# Side-chain variation in a minibinder directed at a TlpA family reductase

The target was a TlpA family protein disulfide reductase from Chitinophagia.

Target sequence: MKKLLCALLLLGATSTYAQYTNQTVKVGDIAPELSFNNPEGKAISLKTLNKQRYILVDFWASWCGPCRRANPSLVKFYTEYSKKKFTGAKKGFDILSVSLDNNQEAWVAAIAKDSLYWKNHMSDLKSWQSEAATIYGVQYIPQAFLLDPNGKVLGAYLTADQAIPDIEKLVSTKKRKKFLGIF

Starting minibinder sequence: NPFSEEELREILRIRFFMALHRRRPDVSEAELDRLFARFLRRYPDHSGQLALPRAEFDRAVDRVLAE

Predicted starting complex, target first:
Amino acid sequence: MKKLLCALLLLGATSTYAQYTNQTVKVGDIAPELSFNNPEGKAISLKTLNKQRYILVDFWASWCGPCRRANPSLVKFYTEYSKKKFTGAKKGFDILSVSLDNNQEAWVAAIAKDSLYWKNHMSDLKSWQSEAATIYGVQYIPQAFLLDPNGKVLGAYLTADQAIPDIEKLVSTKKRKKFLGIF
Amino acid sequence: NPFSEEELREILRIRFFMALHRRRPDVSEAELDRLFARFLRRYPDHSGQLALPRAEFDRAVDRVLAE
């Protein structure tokens, strides 16, 4: 009964994904490692960030209109949920933004303009030839992937804000009851 | 489909450009736009094109380039 219920939830997530094909990174897979520089030139490791955390990996760029339009909703969500406790993840939840920019100034300016104030941003600055996009089989942006603390893909989405309902379900039952009381 | 027709075309343009750059890395912006306009005329089901597996989408791009 409980195993069957978990399988149904996973099937629901794959149904949302099935409209937009990604044959490289699928729900249930172990997500490939990403290690690329932040704006200050320090390498960020997805595998390291993912330890004890749910991670939303968001592929975007400063030049991507649909990405930019989705950012305000993602910022609002991050502001409300980033400090909550999450079931099975001692360090909670974070966002890893992967940029397909080729210009560092445009990349940093868009982070500031869209208020993407979370710490973890990476890019190889190769736009159409992004190695991160190649590793993930990302053929267009926006695209996003939700990972559990073991690196397992729980969901794949066109825009990062489409992950919000799935992430909300991962908030601790104790915090979830308190959260619902506020609404 | 969570996108408007305009948003679908923007994302499809990104997909087309990413596929085209693998074939013609030095193509001008104007040529990219002209080829994309041809692609849109040949393939009017834009959400269907965005949903295609990579191999099928790449074949569609190749057909436009062969014209």
């Amino acid at each position: 009964m409980k195993k069957l219920l978990c399988a149904l939830l996973l099937l629901g997530a794959t149904s949302t994904y099935a409209q937009y094909t990604n044959q490289t990174v699928k729900v249930g897979d172990i997500a490939p490692e990403l290690s690329f520089n932040n704006p200050e030139g320090k390498a960020i490791s997805l595998k390291t960030l993912n330890k004890q955390r749910y991670i939303l990996v968001d592929f975007w760029a400063s030049w991507c209109g649909p990405c930019r339009r989705a950012n305000p909703s993602l910022v609002k969500f991050y502001t409300e949920y980033s400090k909550k406790k999450f079931t099975g993840a001692k360090k909670g939840f974070d966002i890893l933004s992967v940029s397909l920019d080729n210009n560092q100034e445009a990349w940093v300016a868009a982070i500031a303009k869209d208020s993407l104030y979370w710490k973890n941003h990476m890019s190889d600055l190769k736009s159409w030839q992004s190695e991160a996009a190649t590793i993930y089989g990302v053929q267009y942006i926006p695209q996003a992937f939700l990972l559990d603390p073991n690196g397992k893909v729980l969901g794949a989405y066109l825009t990062a804000d489409q992950a919000i309902p799935d992430i909300e379900k991962l908030v601790s039952t104790k915090k979830r009851k308190k959260f619902l009381g506020i609404f | 489909n969570p996108f408007s027709e305009e948003e679908l075309r923007e994302i499809l343009r990104i997909r087309f450009f990413m596929a085209l750059h693998r074939r013609r890395p030095d193509v001008s912006e104007a040529e990219l736009d002209r080829l994309f306009a041809r692609f849109l005329r040949r393939y009017p089901d834009h959400s269907g094109q965005l949903a295609l597996p990579r191999a099928e989408f790449d074949r569609a791009v190749d057909r436009v380039l062969a014209e």

All structures and outcomes described here were computed from predicted models of the binding interface, and none was measured.

## 1. Variant p.Glu10Asp

Binder Glu10, in helix 1, lay against target Pro66 and formed a salt bridge with target Arg69. The binder bearing p.Glu10Asp was predicted to bind less well than the starting design, which remained the current lead.

Asp10 kept both interactions, and binder Ile14 gained contact with target Cys64 and Pro66. However, binder Glu7 lost its salt bridge to target Arg69, and binder Arg15 no longer packed against target Gln139. The shorter acid may have reached its partner only by shifting the helix.

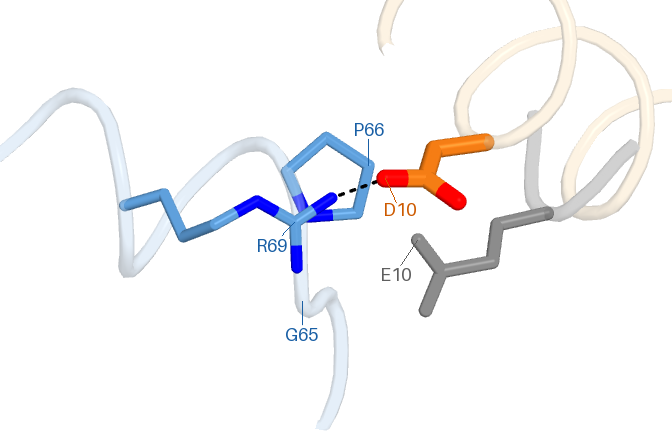
The p.Glu10Asp site, with the old side chain in gray, the new one in orange, and target Gly65, Pro66 and Arg69 in blue. Each close-up shows one of several predicted models, with close polar atoms joined by dashes; the text goes by what most predictions agree on, which may be fewer bonds.

## 2. Variant p.Val27Ala

Val27 occupied a binder loop and had no persistent contact with the target. With p.Val27Ala included, the binder was expected to outbind the current lead, and the mutation was carried forward.

Ala27 was likewise uninvolved in the interface, so the contacts did not explain the gain.

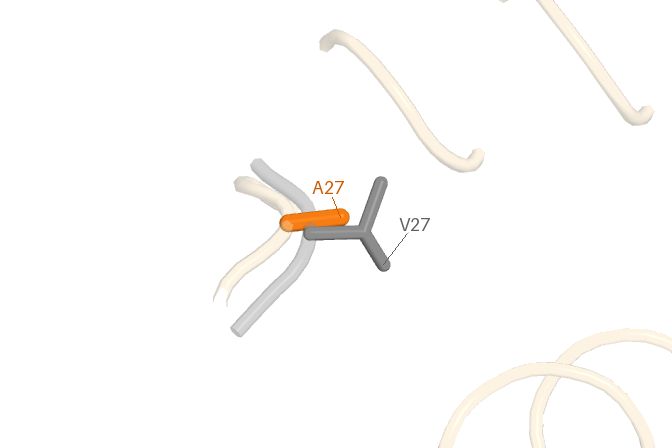
The p.Val27Ala site, with no target residue near enough to be drawn.

## 3. Variant p.Phe3His

Phe3, in the binder's N-terminal loop, rested on target Leu158 and Thr159. Given p.Phe3His, the expected binding was greatly diminished, and phenylalanine was retained.

The variant could not be placed reliably on the target. Histidine is smaller and more polar than phenylalanine, and was probably a poor cover for this largely nonpolar patch.

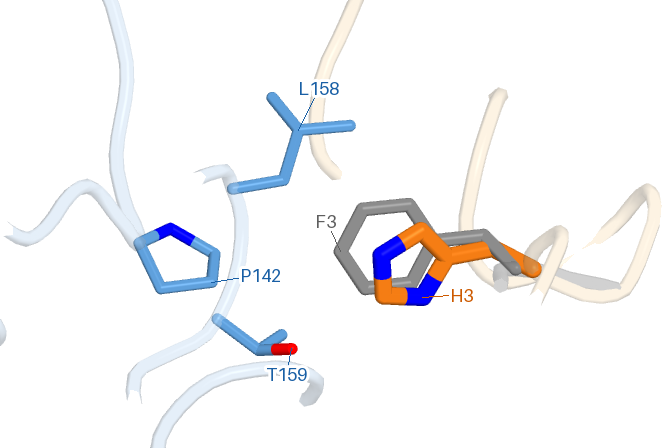
The p.Phe3His variant laid onto the earlier design's pose, beside target Pro142, Leu158 and Thr159.

## 4. Variant p.Arg23Gln

Arg23, in binder helix 1, did not consistently touch the target. When p.Arg23Gln was engineered into the binder, it was predicted to be an essentially unchanged partner, and the mutation was not adopted.

Gln23 also lacked stable target contacts, suggesting that the charge at this position mattered little to recognition.

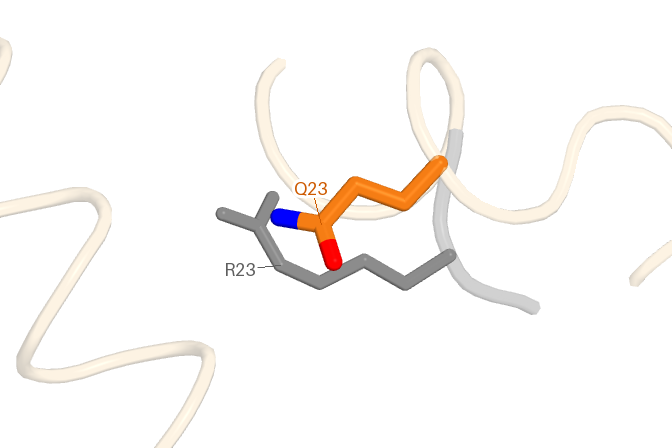
The p.Arg23Gln site, with no target residue within drawing distance.

## 5. Variant p.Glu7Tyr with p.Arg54Gln

Glu7, in binder helix 1, packed against target Arg69 and paired with its charge, while Arg54, in binder helix 4, contacted target Gln139. The binder bearing p.Glu7Tyr and p.Arg54Gln was predicted to hold the target far less well than the current lead, and neither mutation was kept.

No dependable binding arrangement emerged. Exchanging a salt-bridging acid for a bulky ring could have been responsible, as could losing the long arginine, but the two effects could not be separated.

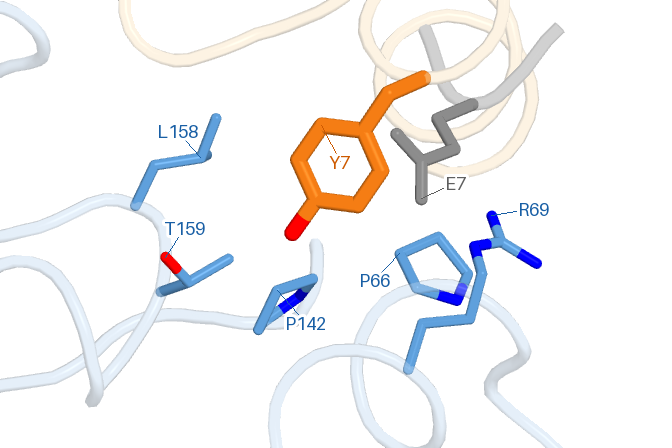
The p.Glu7Tyr site with target Pro66, Arg69, Pro142, Leu158 and Thr159.

## 6. Variant p.Leu8Gln

Leu8 lay in binder helix 1 without a regular partner on the target. With p.Leu8Gln present, the binder was predicted to outbind the current lead, and this mutation joined p.Val27Ala.

Gln8 made no lasting target contact either, but binder Phe3 now also reached target Pro142. The benefit may therefore have been indirect, arising from better seating of the N-terminal loop.

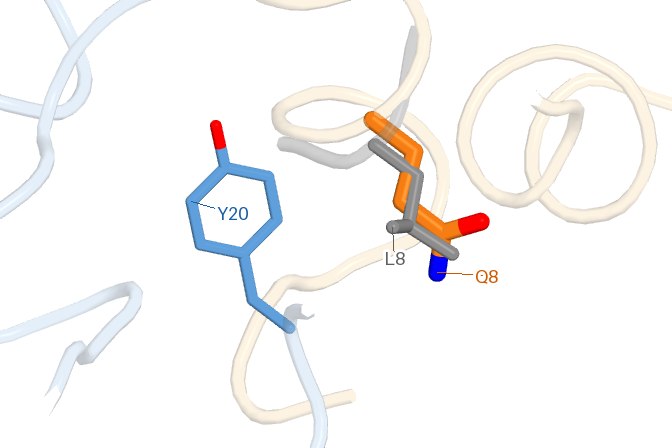
The p.Leu8Gln site with target Tyr20.

## 7. Variant p.Arg54Tyr

Binder Arg54, which leaned on target Gln139 from helix 4, was here mutated alone. Given p.Arg54Tyr, the modelled binding was much weaker, and arginine was retained.

Tyr54 still met target Gln139 and additionally touched target Gln23, so the contacts offered no clear explanation. Arginine's charge or flexibility may have supplied something that a rigid, neutral ring could not.

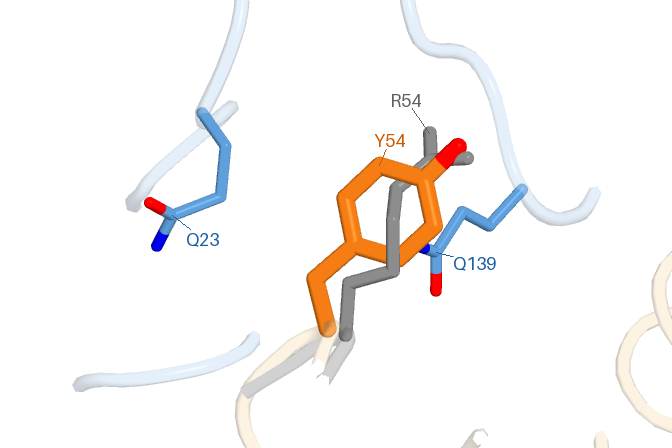
The p.Arg54Tyr site with target Gln23 and Gln139, the old binder being laid onto the new pose.

## 8. Variant p.Ile14Tyr

Ile14, midway along binder helix 1, nestled among target Trp63, Trp128, Tyr140 and Ile141. Introducing p.Ile14Tyr made the binder a far looser predicted partner, and the current lead stood.

The prediction did not settle on a trustworthy complex. A hydrophobic recess that accommodated isoleucine probably had too little room for tyrosine's ring and hydroxyl group.

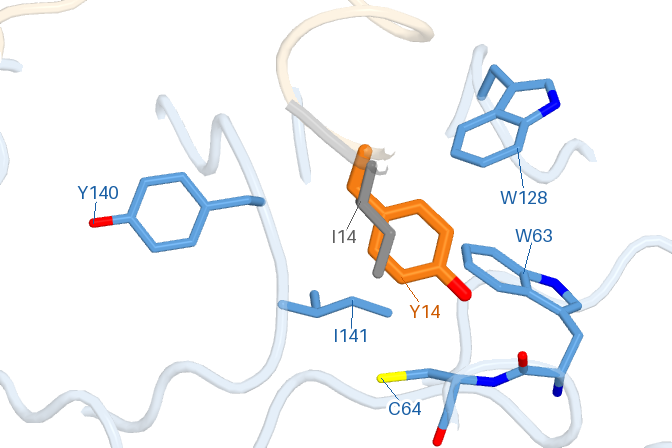
The p.Ile14Tyr variant laid onto the earlier design's pose, among target Trp63, Cys64, Trp128, Tyr140 and Ile141.

## 9. Variant p.Met18Thr

One helical turn further on, binder Met18 contacted target Leu100, Trp128 and Gln139. The binder bearing p.Met18Thr was computed to bind far more weakly than the current lead and was set aside.

Its position on the target was uncertain. Threonine, being short, polar and β-branched, presumably could not span the surface reached by methionine, and it is also less favorable in a helix.

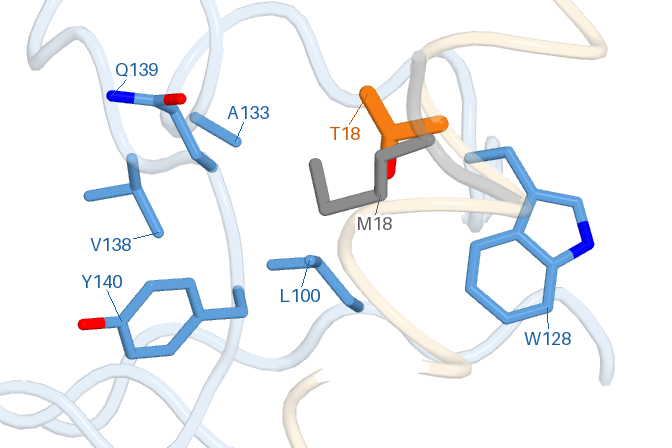
The p.Met18Thr variant laid onto the earlier design's pose, with target Leu100, Trp128, Ala133, Val138, Gln139 and Tyr140.

## 10. Variant p.Glu7Asp with p.Phe17Gly

In binder helix 1, Glu7 touched target Pro66 and Arg69, forming a salt bridge with the latter, and Phe17 lay against target Trp128. With both p.Glu7Asp and p.Phe17Gly included, the binder was expected to outbind the current lead, and both were carried forward.

Asp7 preserved the salt bridge and the contact with target Pro66, although it no longer packed against target Arg69. Gly17 only grazed target Trp128, which now also met Leu32 of binder helix 2. Removing the phenyl ring may have let that helix approach the tryptophan, but neither mutation was tested alone, so the gain belonged to the pair.

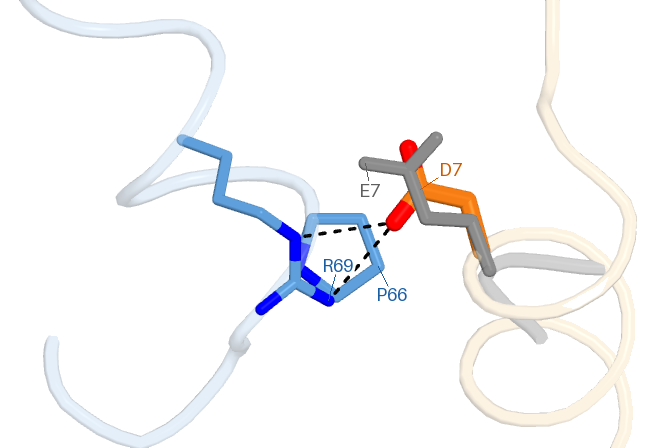
The p.Glu7Asp site with target Pro66 and Arg69.

## 11. Variant p.His21Tyr

His21, in binder helix 1, rested against target Trp128 and hydrogen-bonded to the backbone of target Gln129. Given p.His21Tyr, the expected binding was practically unaltered, and histidine stayed.

Tyr21 maintained the tryptophan contact without the hydrogen bond. Either that bond contributed little or the larger ring compensated for its loss.

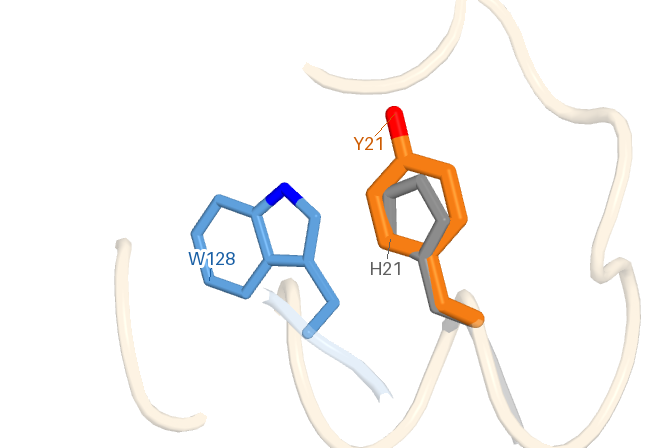
The p.His21Tyr site with target Trp128.

## 12. Variant p.Arg15Gly

Arg15, in binder helix 1, lay along target Gln139 and Tyr140 and hydrogen-bonded to the glutamine. With p.Arg15Gly engineered in, the binder was modelled as a looser partner, and the mutation was dropped.

Gly15 scarcely reached either residue. Binder Arg54 gained a hydrogen bond to the backbone of target Gly137, and binder Phe57 met target Gln139, but these apparently did not replace the lost packing and hydrogen bond. Glycine may also have destabilized the helix.

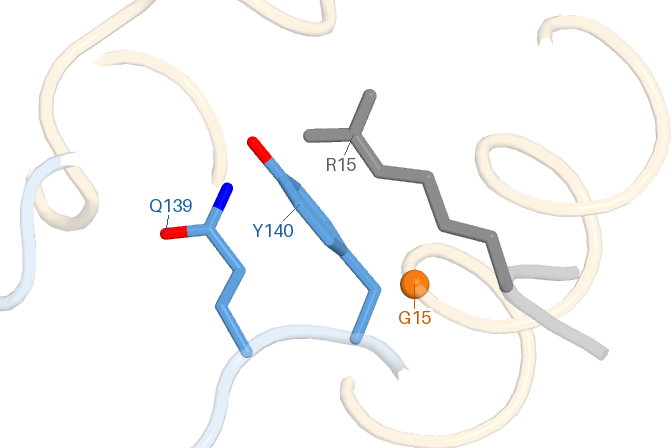
The p.Arg15Gly site with target Gln139 and Tyr140.

## 13. Variant p.Gly17Leu

Gly17, in helix 1 of the current lead, made only glancing contact with target Trp128. With p.Gly17Leu included, the binder was predicted to underperform the current lead, so glycine was kept.

Leu17 packed against target Trp128, but binder Ile14 and Leu32 both lost contact with that ring. A large side chain here seemed to compete with its neighbors, consistent with Leu32 having reached the tryptophan in the variant that removed binder Phe17.

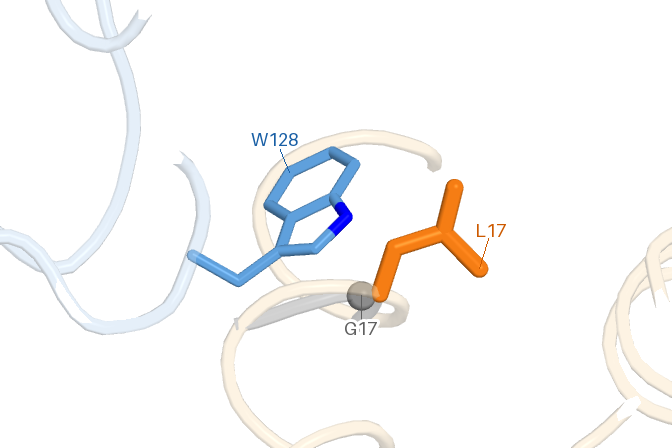
The p.Gly17Leu site with target Trp128.

## 14. Variant p.Leu50Ile

Leu50, in binder helix 3, sat against target Tyr140. Given p.Leu50Ile, the computed binding was about the same, and leucine remained.

Ile50 made the same contact, suggesting that this surface accepted either branching pattern in an aliphatic side chain of equal size.

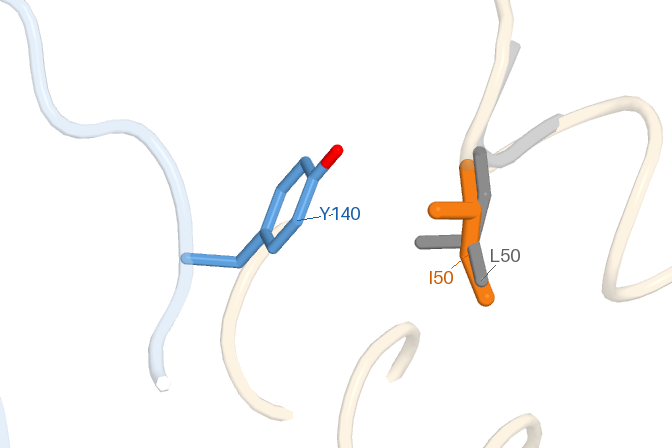
The p.Leu50Ile site with target Tyr140.

## 15. Variant p.Leu32Pro

Leu32 reached target Trp128 from binder helix 2. Once p.Leu32Pro was introduced, the target was predicted to find the binder a looser partner, and the current lead was retained.

Pro32 had no sustained target contact, although binder His21 gained packing against target Gln129. The decline probably reflected lost hydrophobic cover on the tryptophan, perhaps compounded by proline's tendency to disturb helices.

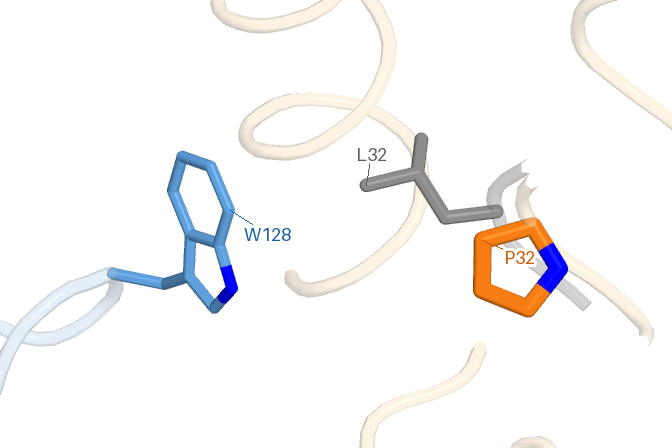
The p.Leu32Pro site with target Trp128.

## 16. Variant p.Pro53Gln

Pro53, in the binder loop preceding helix 4, had no stable target contact. The binder bearing p.Pro53Gln was predicted to bind about as well as the current lead and did not replace it.

Gln53 formed a hydrogen bond with target Gln23. Such a bond may yield little net benefit when both amides could otherwise bond to water.

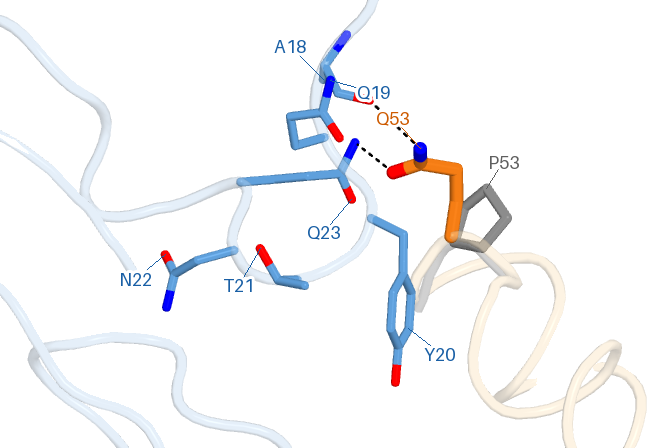
The p.Pro53Gln site with target Ala18, Gln19, Tyr20, Thr21, Asn22 and Gln23.

## 17. Variant p.Glu10Lys

Binder Glu10 still contacted target Pro66 from helix 1 and formed an ion pair with target Arg69. Given p.Glu10Lys, the expected binding was sharply diminished, and glutamate was kept.

No reliable pose was obtained. Charge reversal presumably turned attraction to target Arg69 into repulsion, a more severe change than the earlier shortening to aspartate.

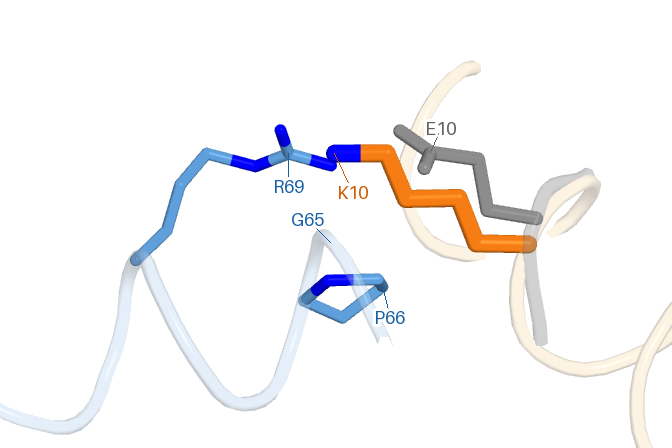
The p.Glu10Lys variant laid onto the earlier design's pose, beside target Gly65, Pro66 and Arg69.

## The final design and the preferences of the target

The best design of the series combined p.Glu7Asp, p.Leu8Gln, p.Phe17Gly and p.Val27Ala. It was predicted to bind far better than the starting design, and its interface was modelled with confidence.

Final sequence: NPFSEEDQREILRIRFGMALHRRRPDASEAELDRLFARFLRRYPDHSGQLALPRAEFDRAVDRVLAE

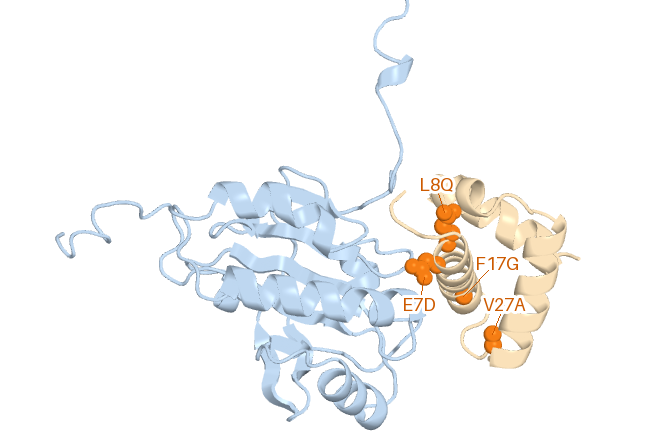
The whole final complex, with the target in pale blue, the binder in pale orange, and side chains differing from the start as orange spheres.

The predictions favored an interface carried by binder helix 1, with well-fitted hydrophobic side chains at its center. Binder Ile14 occupied the recess formed by target Trp63, Cys64, Trp128, Tyr140 and Ile141, while the long, flexible binder Met18 reached target Leu100, Trp128 and Gln139. Binder Ile11, which was never varied, lay on target Pro66, Tyr140 and Pro142. Ahead of the helix, the nonpolar ring of binder Phe3 covered target Pro142, Leu158 and Thr159.

Around this core, the models favored acids at binder positions 7 and 10 opposite target Arg69, with glutamate preferred at 10, and arginines at binder positions 15 and 54 beside target Gln139. Target Trp128 was best served by glycine at binder position 17, leucine at 32 and either histidine or tyrosine at 21. Leucine and isoleucine at binder position 50 suited target Tyr140 similarly, and binder positions 23 and 53 tolerated glutamine. Binder Gln8 and Ala27 were favored despite lacking persistent target contacts.

By these predictions, the binder changes most to be avoided were a more polar ring at 3, a positive charge at 10, tyrosine at 14 or 54, a short polar residue at 18, and the combination of Tyr7 with Gln54. Aspartate at 10, glycine at 15, leucine at 17 and proline at 32 carried smaller but clear predicted costs.